# Fitting a minibinder to a Flavobacterium DUF4252 protein

An arginine sits on one of this target's loops, offering a long side chain to lean against and a positively charged tip for hydrogen bonds and salt bridges. Around it lies a site made mostly of loops, including a tail rich in proline. The target is a DUF4252 domain-containing protein from Flavobacterium, and the binder is a 74-residue helical minibinder.

Target sequence: MKKQIILLNFLFILISCSKKQEVRSLPSDNQEAKPFPFDNFVFTSADSLHINSIKFAKSDTIYVHKSDPYPIENAYAILKSEEREKLIKLFNGIDFTKFDSIYTEEHLYDRQAYVLGISIGDKRKKISLYGNKFPKELKIFIGSLEQINAKLKFLPTKKVLDFGDLGRLSAPPPPPPM

Starting binder: SELSEEELRRLIDEMLVELNRQYGDDDQAGDAIFYYRLAFSEIEYIPDPAERKRRLAELVAELRELAAKLKAAQ

Computed backbone of the complex, before any changes:
């Protein structure tokens, strides 16, 4: 007799995708993310075997330039919310303007050097630290920063990195003749 | 023949690593090796390629002189 069929019901398959899209939107970190108290911060660390620099700026992406050992290696990490909050708390806890631009010692017993470079607008501060005779507050800051950095997950990048003068090491005075 | 900038950088790094392995525990030698590591890193910031290469070649010669002095002091 009659053939009443069918056909009815295909349209709705397209619209049900909406829910998956929202699941990831929660990281509205943009609304809660506090800015760093600087435009740029570059930390350089050197010993007898390794020289590397790490740059913090506005984004959650931080960059590392490993100039020694050769060949040069560049890497990046993306900060998680808790890592960013630890860093902000650390940076807010110190006033770099009260320190001298250079600290040295006659013998570099620890064979370590650091540079702390910070920029805020057109103002710059750079602190070069050779050896181990420098203020305890800076030692605590560097130790805390290194502990946080050691837990970051770095991935290689081929991006060309330019950290400018903020993290540039200068050679200390030459050692005494042997 | 003439080494490239890349070859000079690799040579300097190998020389510094080996000097540190052999002599790094001595106070004066270790300080000198560390000084040259820092001087090597500064060459990266020389913008003129010809001057940069000249400084790399000069650093190789300085490291050879250091190695000879350290060997003689054994």
């Amino acid at each position: 007799m009659k053939k009443q069929i069918i056909l009815l019901n295909f349209l709705f398959i397209l619209i049900s995708c909406s829910k998956k899209q929202e699941v990831r939107s929660l990281p509205s970190d943009n609304q809660e993310a506090k800015p760093f108290p600087f435009d740029n911060f570059v930390f350089t660390s050197a010993d007898s075997l390794h020289i590397n620099s790490i740059k913090f700026a506005k984004s959650d992406t931080i960059y590392v330039h490993k100039s020694d050992p050769y060949p040069i290696e560049n890497a990046y990490a993306i900060l998680k919310s808790e890592e960013r909050e630890k860093l902000i708390k650390l940076f807010n806890g110190i006033d770099f303007t009260k320190f001298d631009s250079i600290y040295t010692e006659e013998h570099l017993y620890d064979r370590q050097a650091y540079v702390l470079g910070i920029s805020i607008g057109d103002k710059r501060k750079k602190i070069s630290l050779y050896g181990n005779k420098f203020p305890k507050e800076l030692k605590i800051f560097i130790g805390s920063l290194e502990q946080i950095n050691a837990k970051l997950k770095f991935l290689p990048t081929k991006k060309v990195l330019d950290f400018g003068d903020l993290g540039r090491l200068s050679a200390p005075p030459p050692p005494p003749p042997m | 023949s003439e080494l490239s900038e890349e070859e000079l950088r690799r040579l300097i790094d190998e020389m510094l690593v080996e000097l540190n392995r052999q002599y790094g525990d001595d106070d004066q030698a270790g300080d000198a090796i560390f000084y040259y590591r820092l001087a090597f890193s500064e060459i990266e910031y020389i913008p003129d390629p010809a001057e940069r290469k000249r400084r790399l070649a000069e650093l190789v010669a300085e490291l050879r002189e250091l190695a000879a002095k350290l060997k003689a002091a054994q």

All structures here are computer models, and every effect on binding is predicted from them rather than measured.

At the start, the binder's first helix rests against the target's Pro69 and Tyr70, and the following loop hydrogen-bonds through its backbone to the target's Arg111. The second helix runs across the site, and the third reaches the target's last residue, Met178. Each variant is built on and compared with the current lead, which is initially this starting design.

## G30D and D31E

Is predicted binding preserved, improved or reduced following G30D and D31E?

Result: Reduced.

Both positions lie early in the binder's second helix. Gly30 only grazes the target's Arg111, while Asp31 forms a salt bridge with it. In the variant, Asp30 takes over that bridge, and Glu31 hydrogen-bonds to the target's His107 and the backbone of Leu108. Meanwhile, the binder's Gly24 and Asp26 lose their backbone hydrogen bonds to Arg111. That loss may outweigh the gains, though neither mutation can be blamed individually.

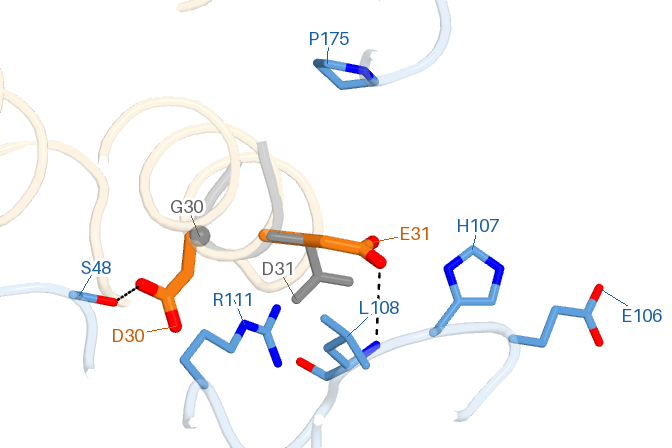
G30D and D31E, with old side chains in gray, new ones in orange and target residues, including His107, Leu108 and Arg111, in blue. Each close-up shows one of several predicted models, with close polar atoms joined by dashes; some don't hold up in repeat predictions, and the text doesn't count them.

## Q28Y and G30D

Good or bad for predicted binding: Q28Y with G30D?

Result: Very bad.

The binder's Gln28, in the loop before the second helix, lies against the target's Met178, and Gly30 sits at the edge of Arg111. With tyrosine and aspartate in their places, the model finds no reliable bound arrangement, so there are no new contacts to interpret. Both variants containing G30D fare poorly, but neither tests it alone.

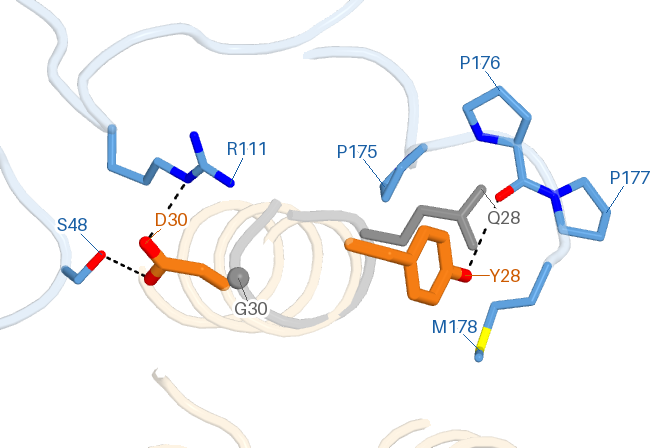
Q28Y and G30D, shown with the target's Arg111 and Pro175 through Met178.

## F34H

How does F34H rate in the model: helps, hurts or neutral?

Result: It hurts badly.

Phe34, on the binder's second helix, nestles among the target's Asp47, Leu108, Arg111 and Gln112. Histidine keeps a flat ring but is smaller and more polar, and the binder can no longer be placed with confidence. Despite its charged neighbors, this spot may prefer a nonpolar side chain.

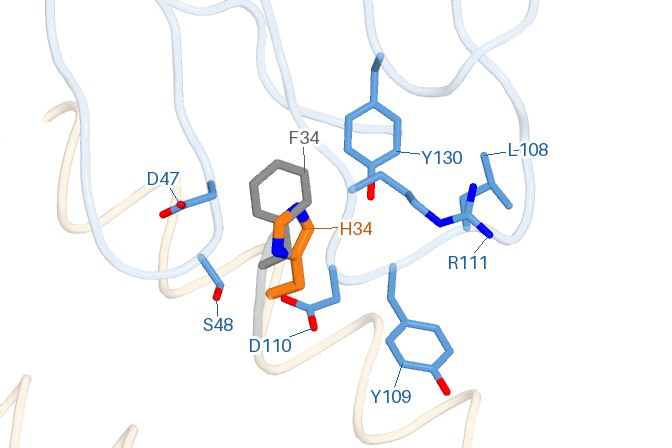
F34H, with target residues including Asp47, Leu108 and Arg111.

## F34R

How does predicted binding shift, if at all, with F34R?

Result: It shifts downward.

Replacing the same phenylalanine, Arg34 contacts the target's Ser48, Arg111 and Tyr130 and hydrogen-bonds to the Arg111 backbone. It gives up the ring's contacts with Asp47, Leu108 and Gln112. The binder's Asp26 and Asp27 also lose their backbone bonds to Arg111, and its Tyr35 leaves the target's Ala171. A positive charge beside the target's own arginine is plausibly a poor trade for a hydrophobic ring.

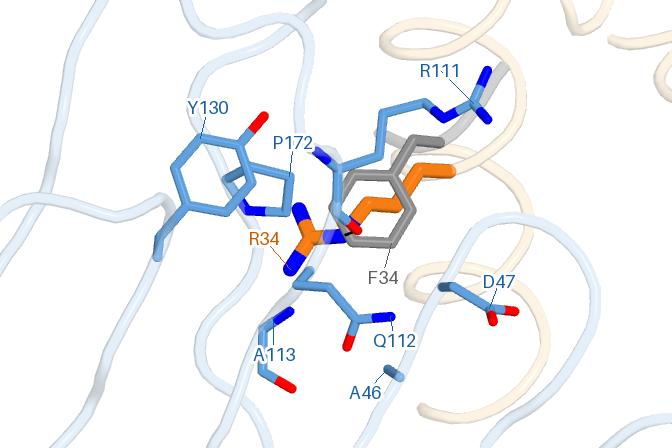
F34R, with target residues including Asp47, Arg111 and Tyr130.

## G30P and F34K

Are G30P and F34K together bad news for predicted binding?

Result: Yes, very bad news.

The binder's Gly30, at the fringe of the target's Arg111, becomes a rigid proline, and the well-surrounded Phe34 becomes a charged lysine. No dependable complex emerges. The outcome fits the other polar replacements at position 34, but the proline could also contribute.

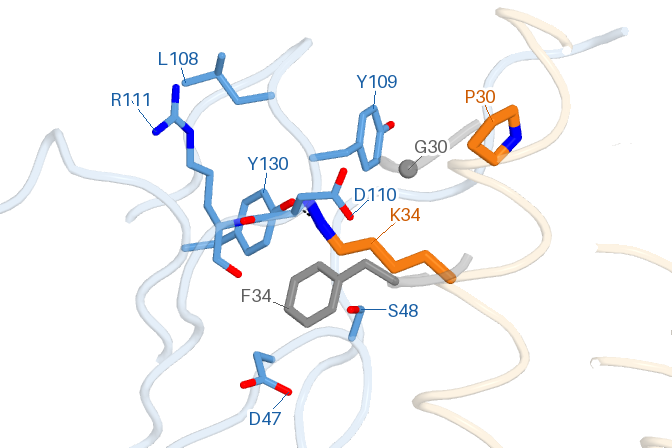
G30P and F34K, with target residues including Asp47, Leu108 and Arg111.

## A29V

Does A29V preserve, improve or reduce predicted binding?

Result: It reduces it.

Ala29, at the start of the binder's second helix, just brushes the target's Met178. Valine makes fuller contact with that methionine, so the contacts do not explain the decline. One possibility is that this position accommodates extra bulk poorly.

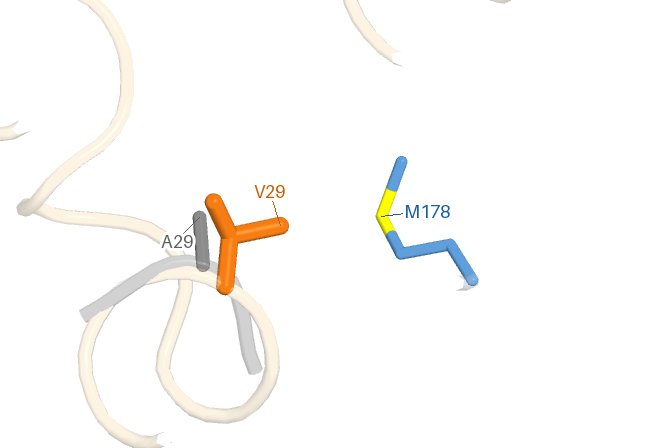
A29V beside the target's Met178.

## Y45E

Is Y45E good or bad for modelled binding?

Result: Bad.

Tyr45, at the far end of the binder's second helix, lies against the target's Arg168. Glutamate keeps that contact and adds a salt bridge. Elsewhere, the binder's Leu38 gains contact with the target's Leu169, while its Glu44 loses a hydrogen bond to the target's His65. An aromatic face can pair well with arginine, and here it seems worth more than an opposite charge.

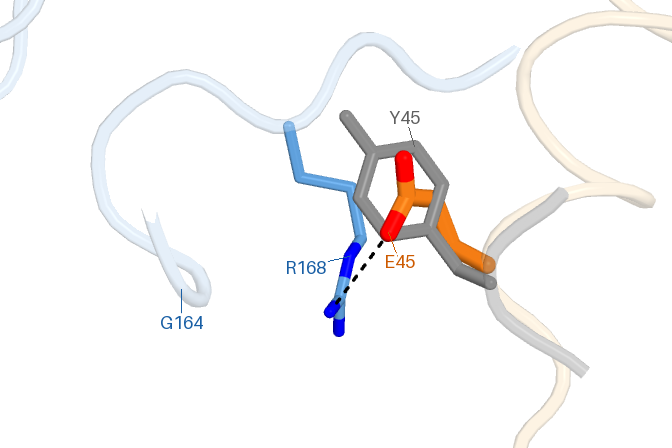
Y45E, with the target's Gly164 and Arg168.

## D31P

Is D31P predicted to help, hurt or make no difference?

Result: It helps.

The binder's Asp31 gives up its salt bridge to the target's Arg111, and the new proline settles against the target's Leu108. The binder's Leu38 gains contact with the target's Leu169, although its Asp27 loses a backbone bond to Arg111. Proline is often tolerated in a helix's first turn, where it may steady the backbone while offering leucine a nonpolar partner. D31P joins the current lead.

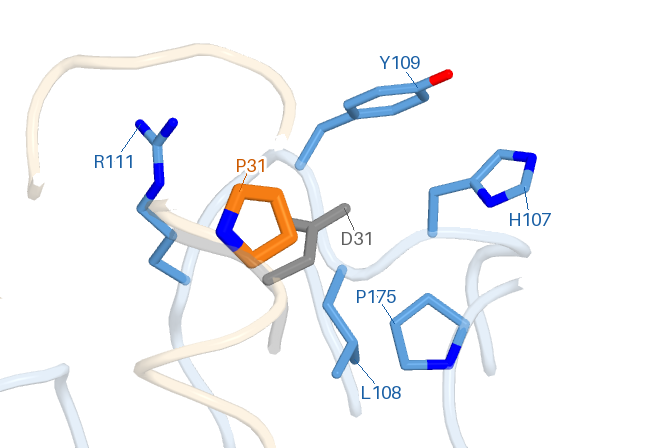
D31P, with target residues including Leu108 and Arg111.

## F40I

Which way, if any, does F40I move predicted binding?

Result: Downward.

In the current lead, Phe40 on the binder's second helix has no consistent contact with the target. Isoleucine only skims the target's Asp68. The binder's Arg9 gains a hydrogen bond to the target's Ser67 backbone and its Leu66 reaches Met178, while its Leu38 loses the target's Ala171. These scattered changes offer no clear explanation.

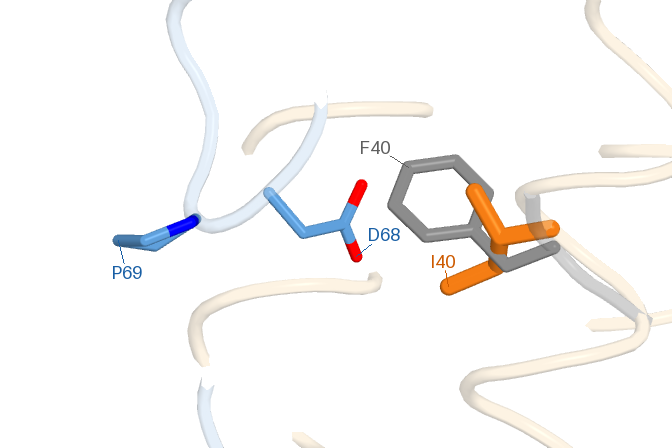
F40I near the target's Asp68 and Pro69.

## P31R

Would P31R be bad news for binding in the model?

Result: Yes, it is bad news.

Where the binder's Pro31 rests on the target's Leu108, arginine stretches across His107, Leu108, Tyr109 and Arg111 and hydrogen-bonds to the His107 backbone. The binder's Gln28 and Glu44 also gain contacts, but its Phe34 and Leu38 lose the target's Ala113 and Ala171, respectively. Wider reach may not make up for losing proline's compact, rigid shape.

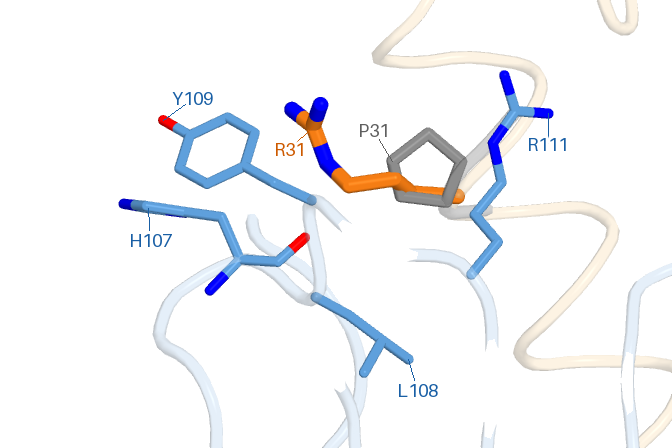
P31R, with the target's His107, Leu108, Tyr109 and Arg111.

## R10K

Is predicted binding preserved, improved or reduced by R10K?

Result: Improved.

Arg10, on the binder's first helix, leans against the target's Tyr70. Lysine does the same and keeps the positive charge, so the contacts do not reveal why it does better. R10K is carried forward alongside D31P.

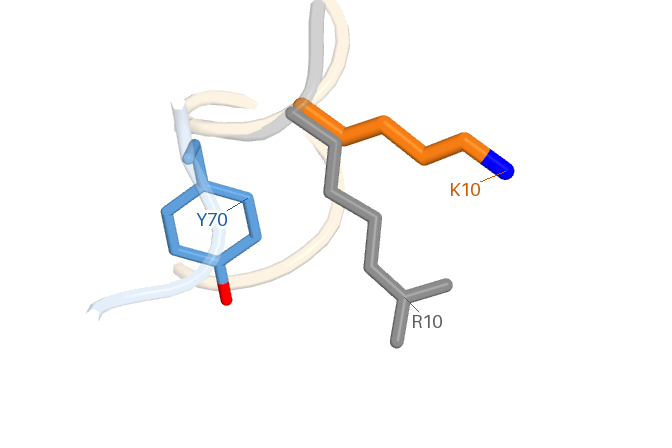
R10K beside the target's Tyr70.

## F34L

Good or bad for computed binding: F34L?

Result: Good.

Leucine retains the binder phenylalanine's contacts with the target's Ala46, Asp47, Arg111 and Gln112, and trades Leu108 for Ser48. Unlike histidine, arginine and lysine, it keeps the position nonpolar, which suggests that hydrophobicity matters more here than a ring.

The first helix changes its contacts too. The binder's Val17 meets the target's Pro69, and its Asn20 hydrogen-bonds to Ser48. The binder's Asp13 loses contact with Pro69 but also escapes the like charge of the target's Asp68, while its Glu44 loses a bond to His65. F34L enters the current lead.

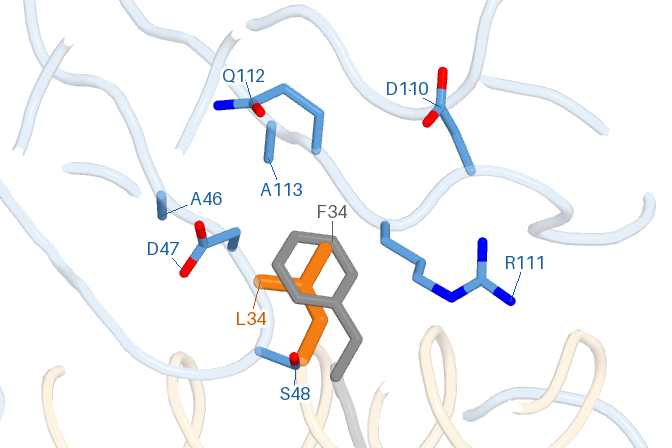
F34L, with target residues including Ala46, Asp47, Ser48, Arg111 and Gln112.

## P31N

What is the prediction for P31N: helps, hurts or neutral?

Result: It hurts a great deal.

The binder's Pro31 now touches the target's Leu108 and Arg111. Asparagine keeps both, adds Tyr109 and hydrogen-bonds to the backbone of Asp110 and Arg111. The binder's Asp13 returns to the target's Pro69 and to the repelling Asp68. As with arginine at position 31, extra hydrogen bonding seems a poor substitute for proline's rigidity.

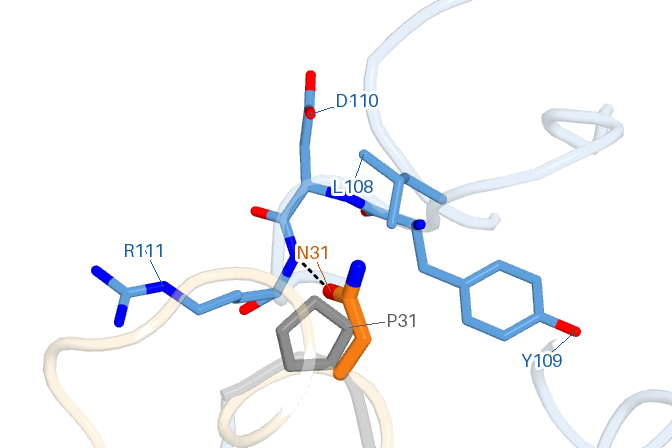
P31N, with the target's Leu108 through Arg111.

## G24N and A29L

How does modelled binding shift, if at all, with G24N and A29L?

Result: It shifts sharply downward.

In the binder's loop, Asn24 keeps glycine's backbone bond to the target's Arg111 and adds a hydrogen bond to Ser48. Leu29 presses on the target's Met178, which alanine only brushes, and the binder's Leu34 gains Leu108. However, the binder's Val17 and Asn20 lose their packing against the target's Pro69, Ser48 and Leu49, and its Asp13 again approaches Asp68. The first helix may be sitting less well. The decline echoes A29V, but either mutation could be responsible.

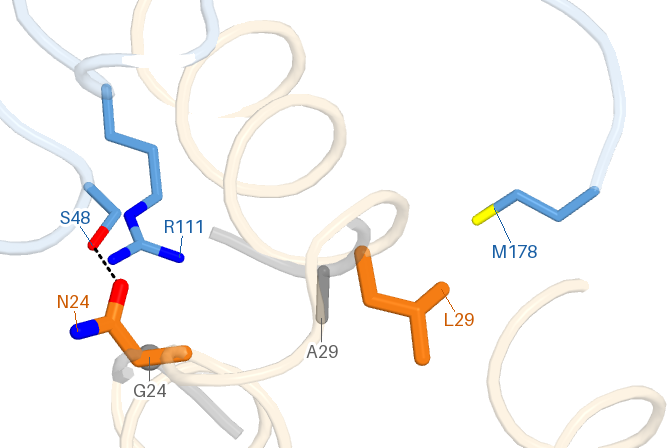
G24N and A29L, with the target's Ser48, Arg111 and Met178.

## Y45Q

Is Y45Q bad news for expected binding?

Result: Yes, very bad news.

Like the binder's Tyr45, glutamine lies against the target's Arg168, and it adds a hydrogen bond. The binder's Asp13 also regains the target's Pro69. With glutamate and glutamine both falling short despite new polar interactions, the likeliest explanation is the loss of tyrosine's broad ring.

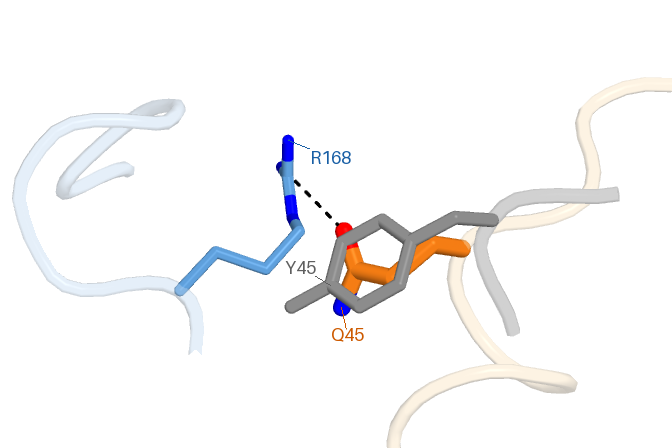
Y45Q beside the target's Arg168.

## Y35V

Following Y35V, is predicted binding preserved, improved or reduced?

Result: Greatly reduced.

Tyr35, on the binder's second helix, lies along the target's tail from Ala171 to Pro175. Valine reaches only Pro172. The binder's Glu42 gains a hydrogen bond to the target's Ser170, but its first helix loses contacts with Ser48 and Tyr70, and its Asp13 nears the target's Asp68. Aromatic rings stack well against prolines, and valine is probably too short to cover this stretch.

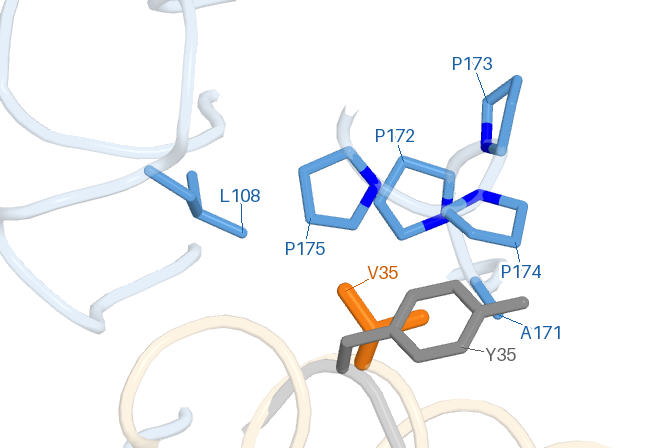
Y35V, with the target's Leu108 and Ala171 through Pro175.

## A32H and E44R

Good or bad for predicted binding: A32H with E44R?

Result: Good.

Both positions are on the binder's second helix. Ala32 hardly reaches the target's Pro175 and Met178, whereas histidine rests against both and hydrogen-bonds to the Pro176 backbone. Glu44 has no consistent partner in the current lead, and Arg44 only grazes the target's Ser67. The binder's Asp13, Leu34 and Lys69 also gain contacts with the target's Pro69, Leu108 and Met178, respectively. Histidine's fit to the tail is a tempting explanation, but neither mutation is tested alone. Both are kept.

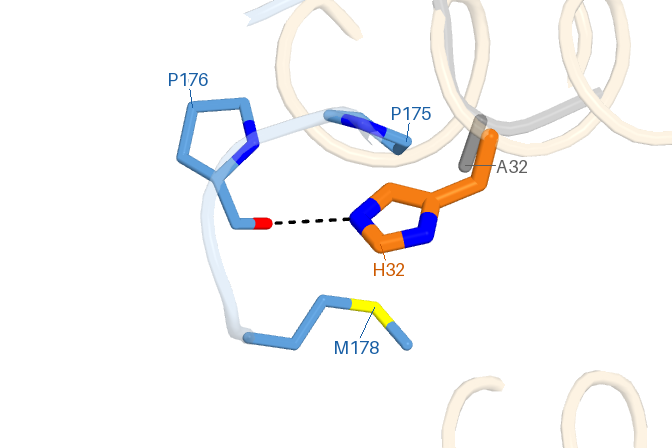
A32H, with the target's Pro175, Pro176 and Met178.

## The final design

The best design carries R10K, D31P, A32H, F34L and E44R. It is predicted to bind far better than the starting design, and its interface is modelled with confidence.

Final binder: SELSEEELRKLIDEMLVELNRQYGDDDQAGPHILYYRLAFSEIRYIPDPAERKRRLAELVAELRELAAKLKAAQ

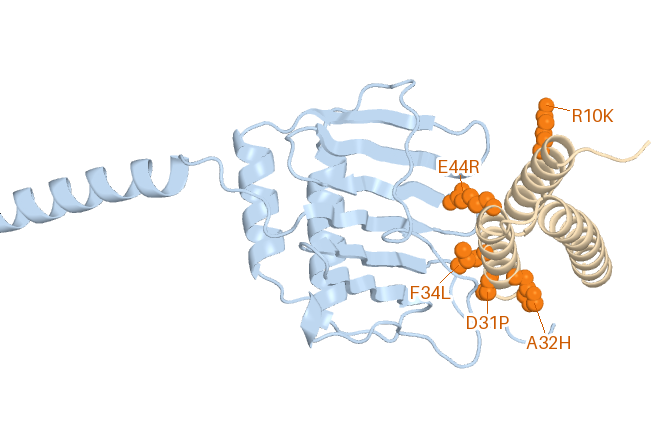
The final complex, with the target in pale blue, the binder in pale orange and side chains that differ from the start as orange spheres.

## What this target wants

The predictions favor a binder whose second helix carries the interface with nonpolar and aromatic side chains. They prefer proline at binder position 31, against the target's Leu108 to Arg111 loop, and leucine at 34, between that loop and Ala46 and Asp47. Tyrosine suits position 35, along the target's prolines, and position 45, against Arg168. Histidine at 32 extends the hold on the tail, though its benefit is only seen together with Arg44. Lysine is preferred to arginine at 10, for unclear reasons.

Other contacts support the final model without being tested individually. The binder's loop holds the target's Arg111 through the Gly24 and Asp25 backbone and an Asp27 salt bridge. Its Arg37 and Glu42 pair with the target's Asp68 and Arg168, while its first helix covers Ser48, Pro69 and Tyr70.

The predictions argue against polar or charged residues at binder positions 31 and 34, giving up the rings at 35 and 45, enlarging Ala29 and swapping Phe40 for isoleucine. On this surface, they repeatedly favor a well-fitting ring or nonpolar side chain over an extra hydrogen bond or salt bridge.